# Side-chain changes in a minibinder against a Chloroflexota MPN domain protein

The target, an MPN domain-containing protein from Chloroflexota: MLTIERPFLDQMLQHLQAEYPLEGCGLLAGDGMGWITAVYPIYNILQSPTNYEMDPRQQIQVFLNIEANGWQMVAIFHSHPQGPESPSPTDIALAFYPEAAHIIVSLQNRTAPIVRAFTIEAQTVTEQTITIM

The starting design, an 86-residue minibinder: MITVEAFRERNARGRTIQTVLFTIERDGREYDLLLRFFADEPDTPPTHQYIISAGYRERLRRLERVEELDARAERFLDIAEDLLDQ

Computed backbone of the complex, before any changes:
């Protein structure tokens, strides 16, 4: 279960909406007790509506910042501007031991984004509850 | 200091996956970053994961080691080394 305070949720959605119709992406940090502590928007170097790759320099800088604050990286997020609300077959096949949630934001209806979170364990996809505070 | 270890496995469908573990040692602490790719799809982005548990690291170290890094992992290493030298 992930607990996201409204300002963090808004920050994530604002970034993803600003990248539309391209896929936006980033990372979420947490306190290890299910609470989100920071949102890190990251540049998608592919500039594609159907795929993303986080800028490696930003990704490493974010990783170091999360660790320096004593937080954990708890989620990877990205948008599907016109795609499904769930993880791809590739994400499922490559998940070896999920320590982080996969948050997928569908912007197919931009006025009502759909935000879903998943863990992938032994190729089993399990949806997680997101509680907005 | 960055230590890099690469491993190979095959999934249930016979696809070869390279898993690369970056261990960053800084200020007396150890930080882990994991990258995974289908070895036969060089144009696809890697899946990125942090490793939190010692059990996962032990599982990786039981896999077949690989000497040659995927080019995507080499790019990540170059960037990481540049950032830590600053």
């Amino acid at each position: 279960m992930l607990t996201i305070e409204r300002p963090f949720l808004d920050q994530m959605l604002q970034h993803l909406q600003a990248e539309y119709p391209l896929e936006g992406c980033g990372l979420l940090a947490g306190d290890g007790m299910g609470w989100i502590t920071a949102v890190y928007p990251i540049y998608n170097i592919l500039q594609s509506p159907t795929n993303y790759e986080m800028d490696p320099r930003q990704q490493i800088q974010v990783f170091l910042n999360i660790e320096a604050n004593g937080w954990q990286m708890v989620a990877i997020f990205h948008s599907h501007p016109q795609g499904p609300e769930s993880p791809s077959p590739t994400d499922i096949a490559l998940a070896f031991y999920p320590e982080a949630a996969h948050i997928i934001v569908s912007l197919q209806n931009r006025t009502a984004p759909i935000v879903r979170a998943f863990t992938i364990e032994a190729q089993t996809v399990t949806e997680q509850t997101i509680t907005i505070m | 200091m960055i230590t890099v270890e690469a491993f190979r496995e095959r999934n249930a469908r016979g696809r070869t996956i390279q898993t690369v573990l970056f261990t960053i040692e800084r200020d007396g602490r150890e930080y882990d970053l994991l990258l995974r790719f289908f070895a036969d799809e060089p144009d696809t982005p890697p899946t990125h994961q942090y490793i939190i548990s010692a059990g996962y690291r032990e599982r990786l170290r039981r896999l077949e080691r690989v000497e040659e890094l995927d080019a995507r992992a080499e790019r990540f290493l170059d960037i990481a080394e540049d950032l830590l030298d600053q």

The site spanned a helix and nearby loops of the target. The helix offered hydrophobic I60 and F63 among polar R57, Q59 and E67, while a neighbouring stretch displayed L94, F96 and Y97. The binder laid its sheet across both regions, with its first helix against target F96 and Y97 and its second against target P56, R57 and I60.

All structures and effects on binding described here were computed, with none measured in the lab. Each candidate was made from and compared with the parent, the best design up to that point, and a mutation was carried forward only if its candidate became the new parent.

1. R59K changed an arginine in the binder's first helix that lay against target F96 and hydrogen-bonded to its backbone. Computed binding stayed about the same. The lysine still touched F96 but lost the hydrogen bond, which may have been dispensable or offset by a new one from binder H48 to the backbone of target D91.

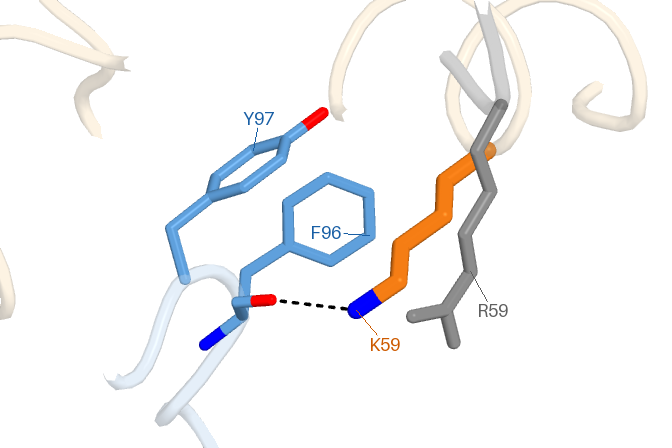
R59K beside target F96 and Y97, with the old side chain in gray, the new one in orange and target residues in blue. Dashes in these pictures mark polar contacts in a single prediction; the text goes by what most predictions agree on, which may be fewer bonds.

2. L83D put aspartate in place of a second-helix leucine that rested on target R57, I60 and Q61. The candidate came out behind in the prediction. It could not be placed reliably on the target, so its contacts are unknown. A short, charged side chain was probably a poor cover for hydrophobic I60, even with positive R57 nearby.

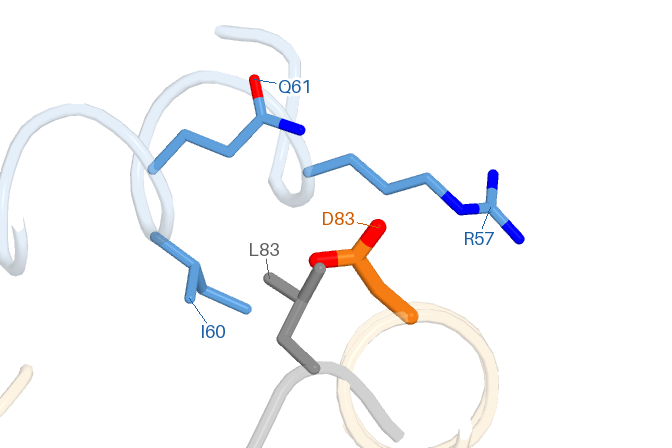
L83D with target R57, I60 and Q61.

3. E9Y replaced a glutamate on the binder's first strand that only grazed target F96. Computed binding went down. An aromatic ring might seem a natural partner for phenylalanine, but the modelled complex was too uncertain to show where the tyrosine went, leaving the loss unexplained.

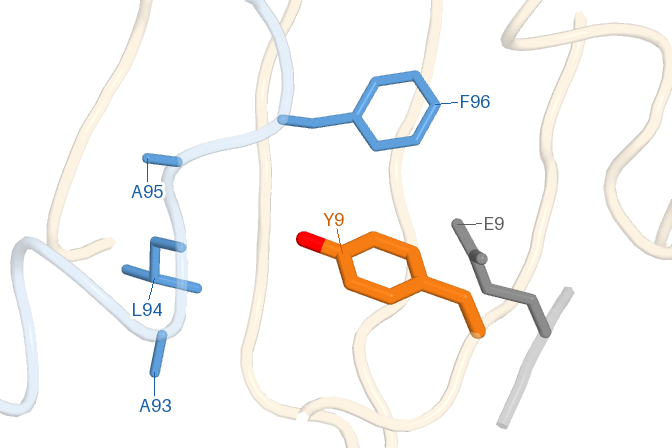
E9Y near target A93, L94, A95 and F96.

4. R29N swapped a third-strand arginine, in faint contact with target E67, for a shorter, neutral asparagine. The prediction hardly moved. The asparagine had no lasting contact with the target, suggesting that the positive charge had contributed little in this parent.

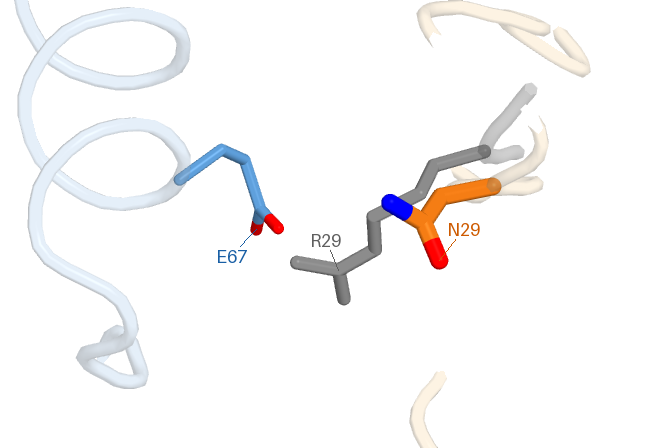
R29N and target E67.

5. I24K introduced lysine on the binder's second strand, where isoleucine had no consistent contact with the target. The mutation was predicted to impair binding, and no dependable arrangement of the complex emerged. Interface contacts do not explain this, though the isoleucine may have supported the binder's own fold in a way a charged residue could not.

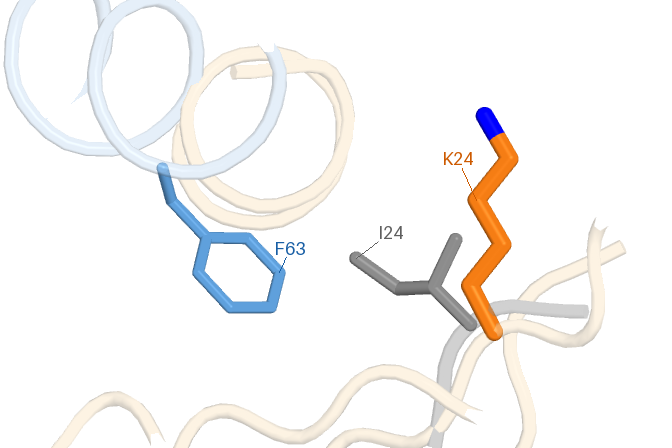
I24K overlaid on the parent's pose, with target F63.

6. Y50H altered a fourth-strand tyrosine that sat against target F63 and M73. The candidate finished roughly level with the parent in the prediction. Histidine only brushed M73, so the larger ring's packing was apparently not essential in this setting.

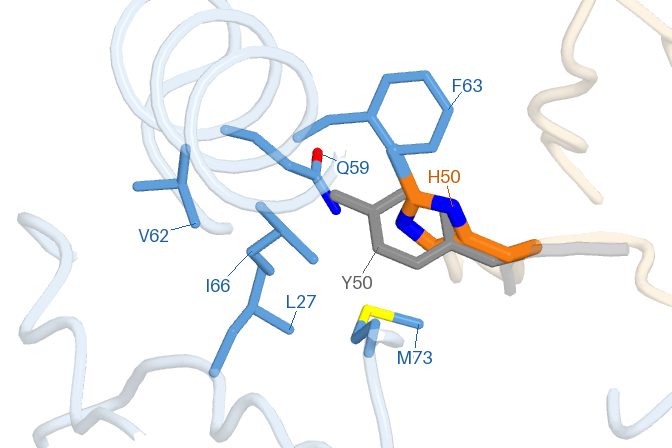
Y50H among target residues including Q59, F63, I66 and M73.

7. D82Q removed the charge from a second-helix position that formed a salt bridge with target R57. Computed binding was essentially unchanged, although glutamine scarcely reached the arginine. Salt bridges exposed to water often yield little net benefit, because both charges are well solvated when apart, and that may have applied here.

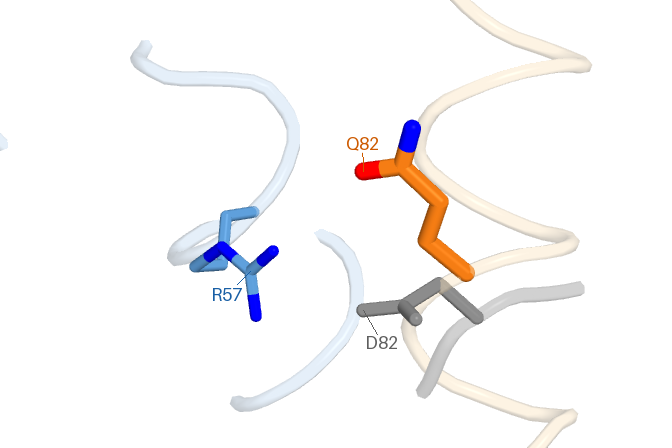
D82Q opposite target R57.

8. Q49A trimmed a glutamine in the loop before the binder's fourth strand, where it skimmed target L94, A95, F96 and Y97. The modelled interface improved, and this candidate became the parent. Alanine made only light contact with target Q59. With so little new packing, the gain may have come from removing a bulky polar group that hindered the loop's fit.

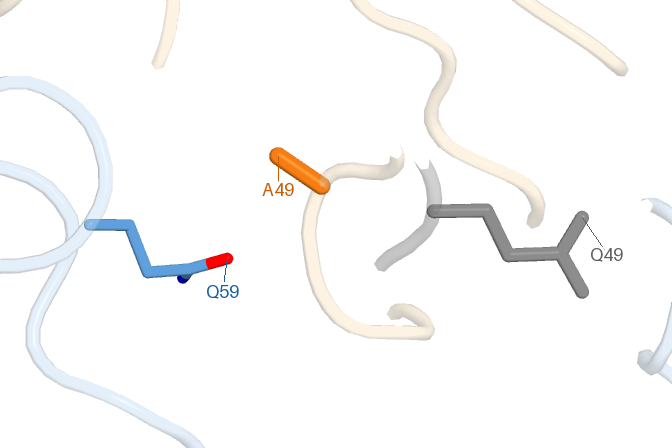
Q49A near target Q59, with the earlier binder overlaid on the candidate's pose.

9. I51V shortened a fourth-strand isoleucine that leaned on target F63. There was little predicted effect on binding. Valine had just glancing contact with target F63 and Y97, which suggests that the isoleucine's packing had been worth little.

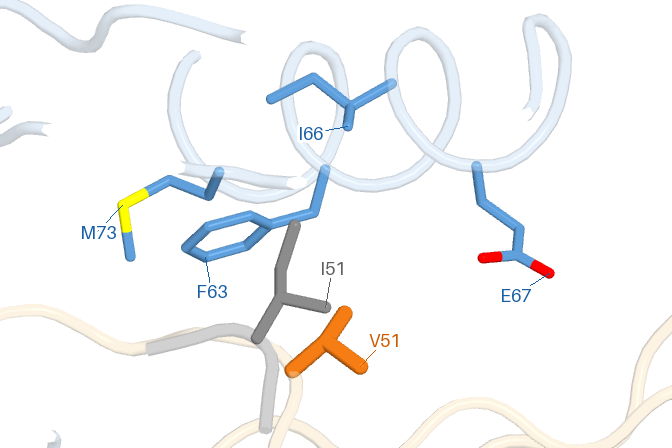
I51V with target F63, I66, E67 and M73.

10. L33Y placed tyrosine on the binder's third strand, where leucine had nestled against target F63. The modelled interface deteriorated. The tyrosine hydrogen-bonded to target Q59 but gave up the contact with F63, and the polar bond was probably a poor trade for a hydrophobic fit against that ring.

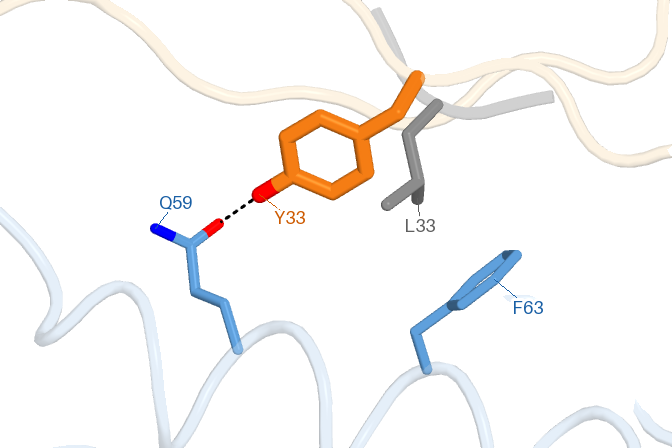
L33Y beside target Q59 and F63.

11. I52A cut back a fourth-strand isoleucine that lay against target Y97. Computed binding held steady. Alanine kept only a trace of the contact, so a large side chain seemed unnecessary here, perhaps because other binder residues also met this target loop.

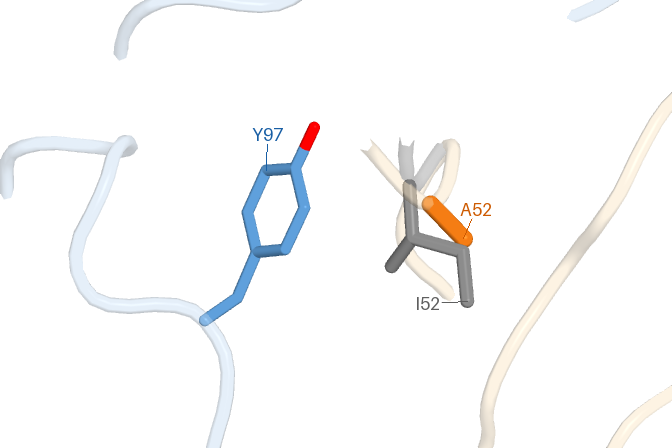
I52A and target Y97.

12. E9Q exchanged the first-strand glutamate, which had no persistent target contact in this parent, for its neutral amide counterpart. The prediction put the two designs about even. Glutamine found no steady partner either. Taken with E9Y, this suggests that the position could do without its charge more easily than it could accept a bulky ring.

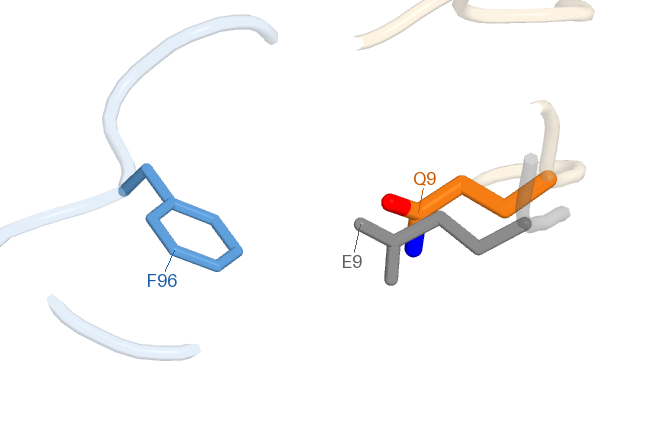
E9Q with target F96.

13. I51M replaced the branched fourth-strand isoleucine touching target F63 with a longer, more flexible methionine. Computed binding went up sharply, making this the new parent. Methionine reached target I66 and E67 as well as F63, and the binder shifted on the target. Binder Y31 picked up target L64, while binder R36 moved its hydrogen bond from the backbone of target L94 to that of F96. Reach along the target helix, which both isoleucine and valine lacked, was the likely advantage.

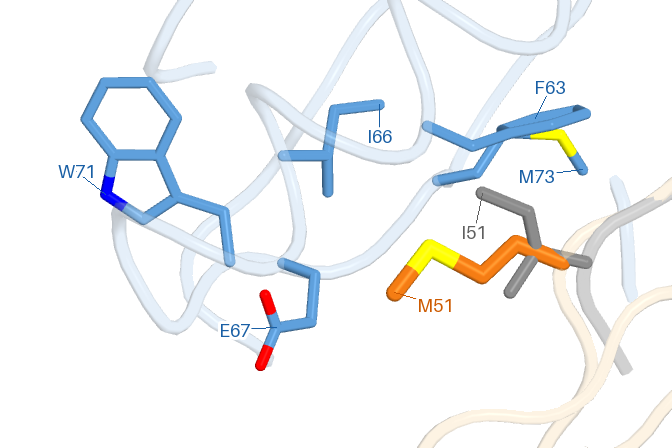
I51M among target F63, I66, E67, W71 and M73.

14. A49V enlarged the binder's loop alanine, which by now touched target F63 and hydrogen-bonded through its own backbone to target Q59. The candidate came out far behind in the prediction. Valine contacted both residues, but the backbone hydrogen bond was gone. Its branched side chain may have kept the loop from settling where that bond could form.

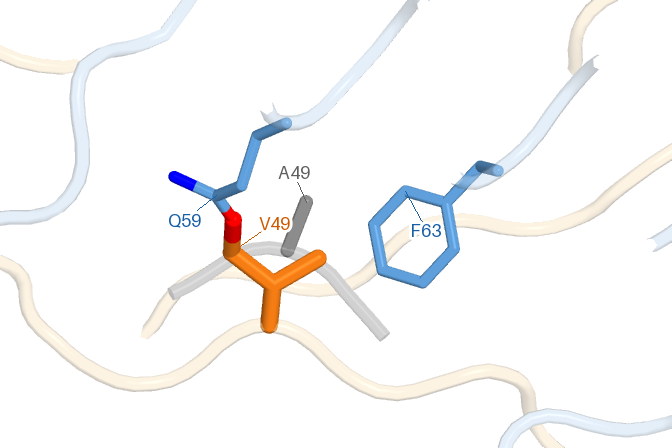
A49V beside target Q59 and F63.

15. Y56I changed a first-helix tyrosine that stretched across target Y97, P98 and E99. Computed binding fell. Isoleucine met target F96 and Y97 instead, and the salt bridge between binder R29 and target E67 disappeared. A broad, flat ring probably covered this aromatic and proline surface better than a compact, branched chain.

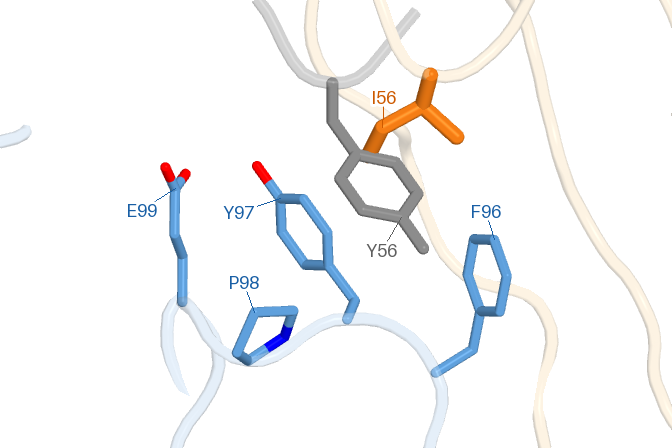
Y56I along target F96, Y97, P98 and E99.

16. Y31R put a positive charge on the third strand, where tyrosine had rested on target L64 and E67. The modelled interface deteriorated badly. Arginine formed a salt bridge with E67 and touched target F63, but it left L64, and binder Y50 lost its hydrogen bonds to the backbone of target L94 and F96. Pairing the charges apparently could not repay those losses.

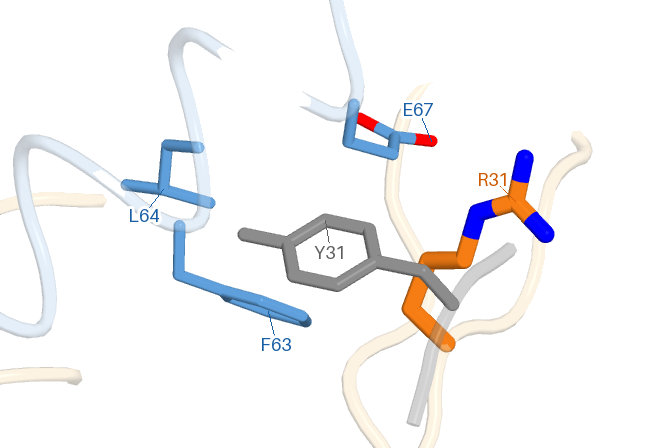
Y31R facing target F63, L64 and E67.

17. A49S added a hydroxyl to the loop alanine, whose methyl group met target F63 and whose backbone bonded to target Q59. This was predicted to impair binding severely. Serine still touched F63 and made a hydrogen bond to Q59, but the bond from the binder's backbone was lost. Even a small polar group seemed to disturb the fit beside the phenylalanine.

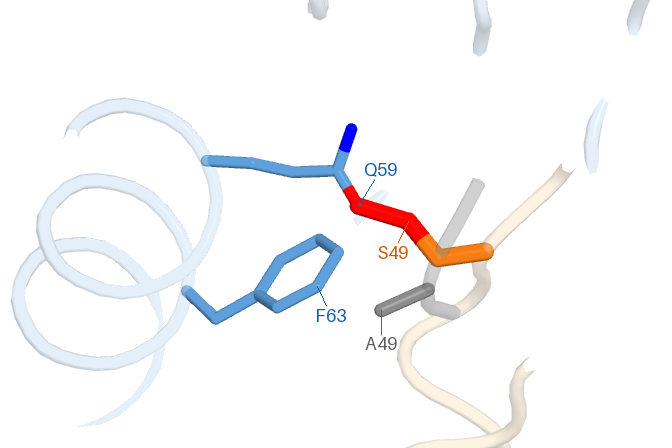
A49S with target Q59 and F63.

18. A49T gave the same alanine, set against target Q59 and F63, both a branch and a hydroxyl. Computed binding went down, though less than with valine or serine. Threonine touched F63 and hydrogen-bonded to Q59, again without the original backbone bond. That shared loss may explain why all three trailed alanine, but the contacts do not show why threonine cost least.

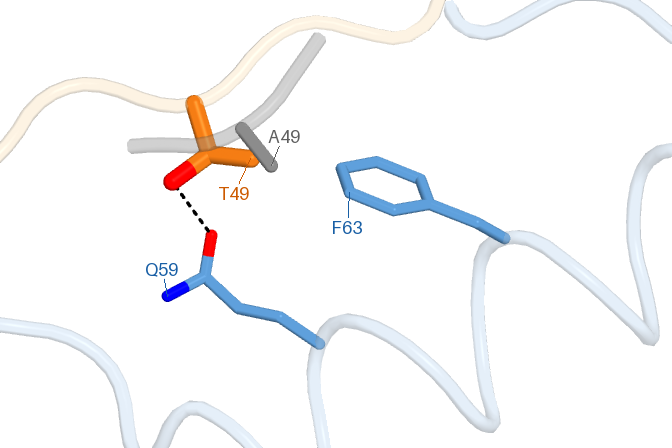
A49T next to target Q59 and F63.

19. Y31L substituted leucine for the third-strand tyrosine lying on target L64 and E67. The candidate came out ahead in the prediction and became the parent. Leucine kept those contacts and added target F63, while binder T47 gained a backbone-to-backbone hydrogen bond with target M54. A compact nonpolar side chain probably suited the F63 and L64 patch better than either tyrosine or arginine.

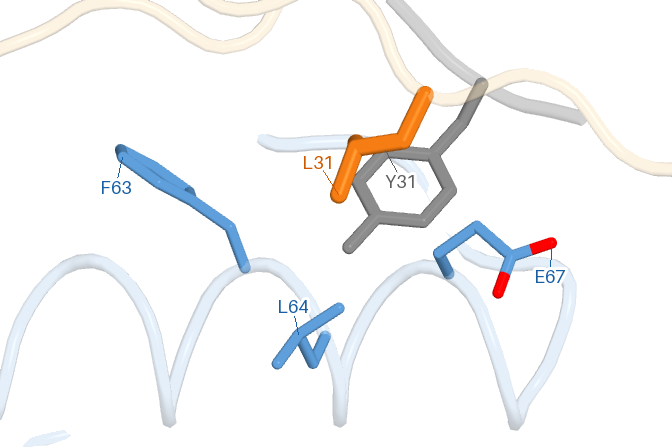
Y31L facing target F63, L64 and E67.

The best design overall was candidate 19, carrying Y31L+Q49A+I51M: MITVEAFRERNARGRTIQTVLFTIERDGRELDLLLRFFADEPDTPPTHAYMISAGYRERLRRLERVEELDARAERFLDIAEDLLDQ

It came out far ahead of the starting design in the prediction, and its interface was modelled with confidence.

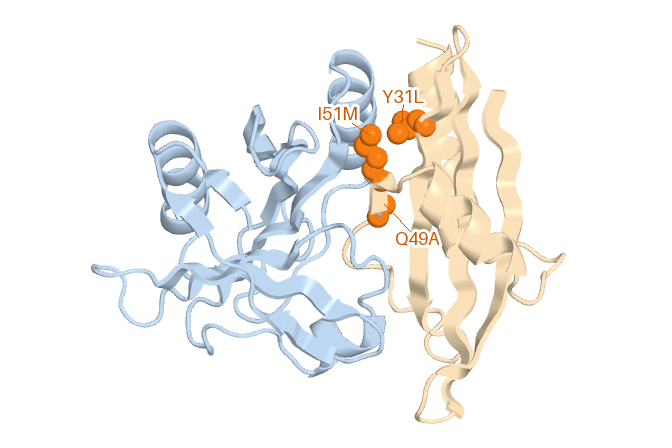
The whole final complex, with the target in pale blue, the binder in pale orange and side chains that differ from the start as orange spheres.

Against this target, the predictions favor hydrophobic coverage of the helix around F63. On the binder, that means leucine at 31 to span target F63 and L64, leucine at 33 against F63, and a long, flexible methionine at 51 reaching target I66 and M73. Binder position 49 is best left as alanine, which sat against F63 while its backbone bonded to target Q59. On either flank, the predictions prefer leucine at binder position 83, over target I60, and tyrosine at 56, across target F96, Y97 and P98. In the final model, binder R36, T47 and S53 also hydrogen-bonded to the target, though their individual value was untested.

Binder positions 29, 50, 52, 59 and 82 each tolerated the one substitution tried, although all were examined before the binder shifted with I51M. The predictions disfavor arginine at 31, aspartate at 83, lysine at 24, tyrosine at 9 or 33, isoleucine at 56, and larger or polar side chains at 49. Near the target helix, they favor keeping close nonpolar packing and the backbone hydrogen bond over trading either for a new side-chain hydrogen bond or salt bridge.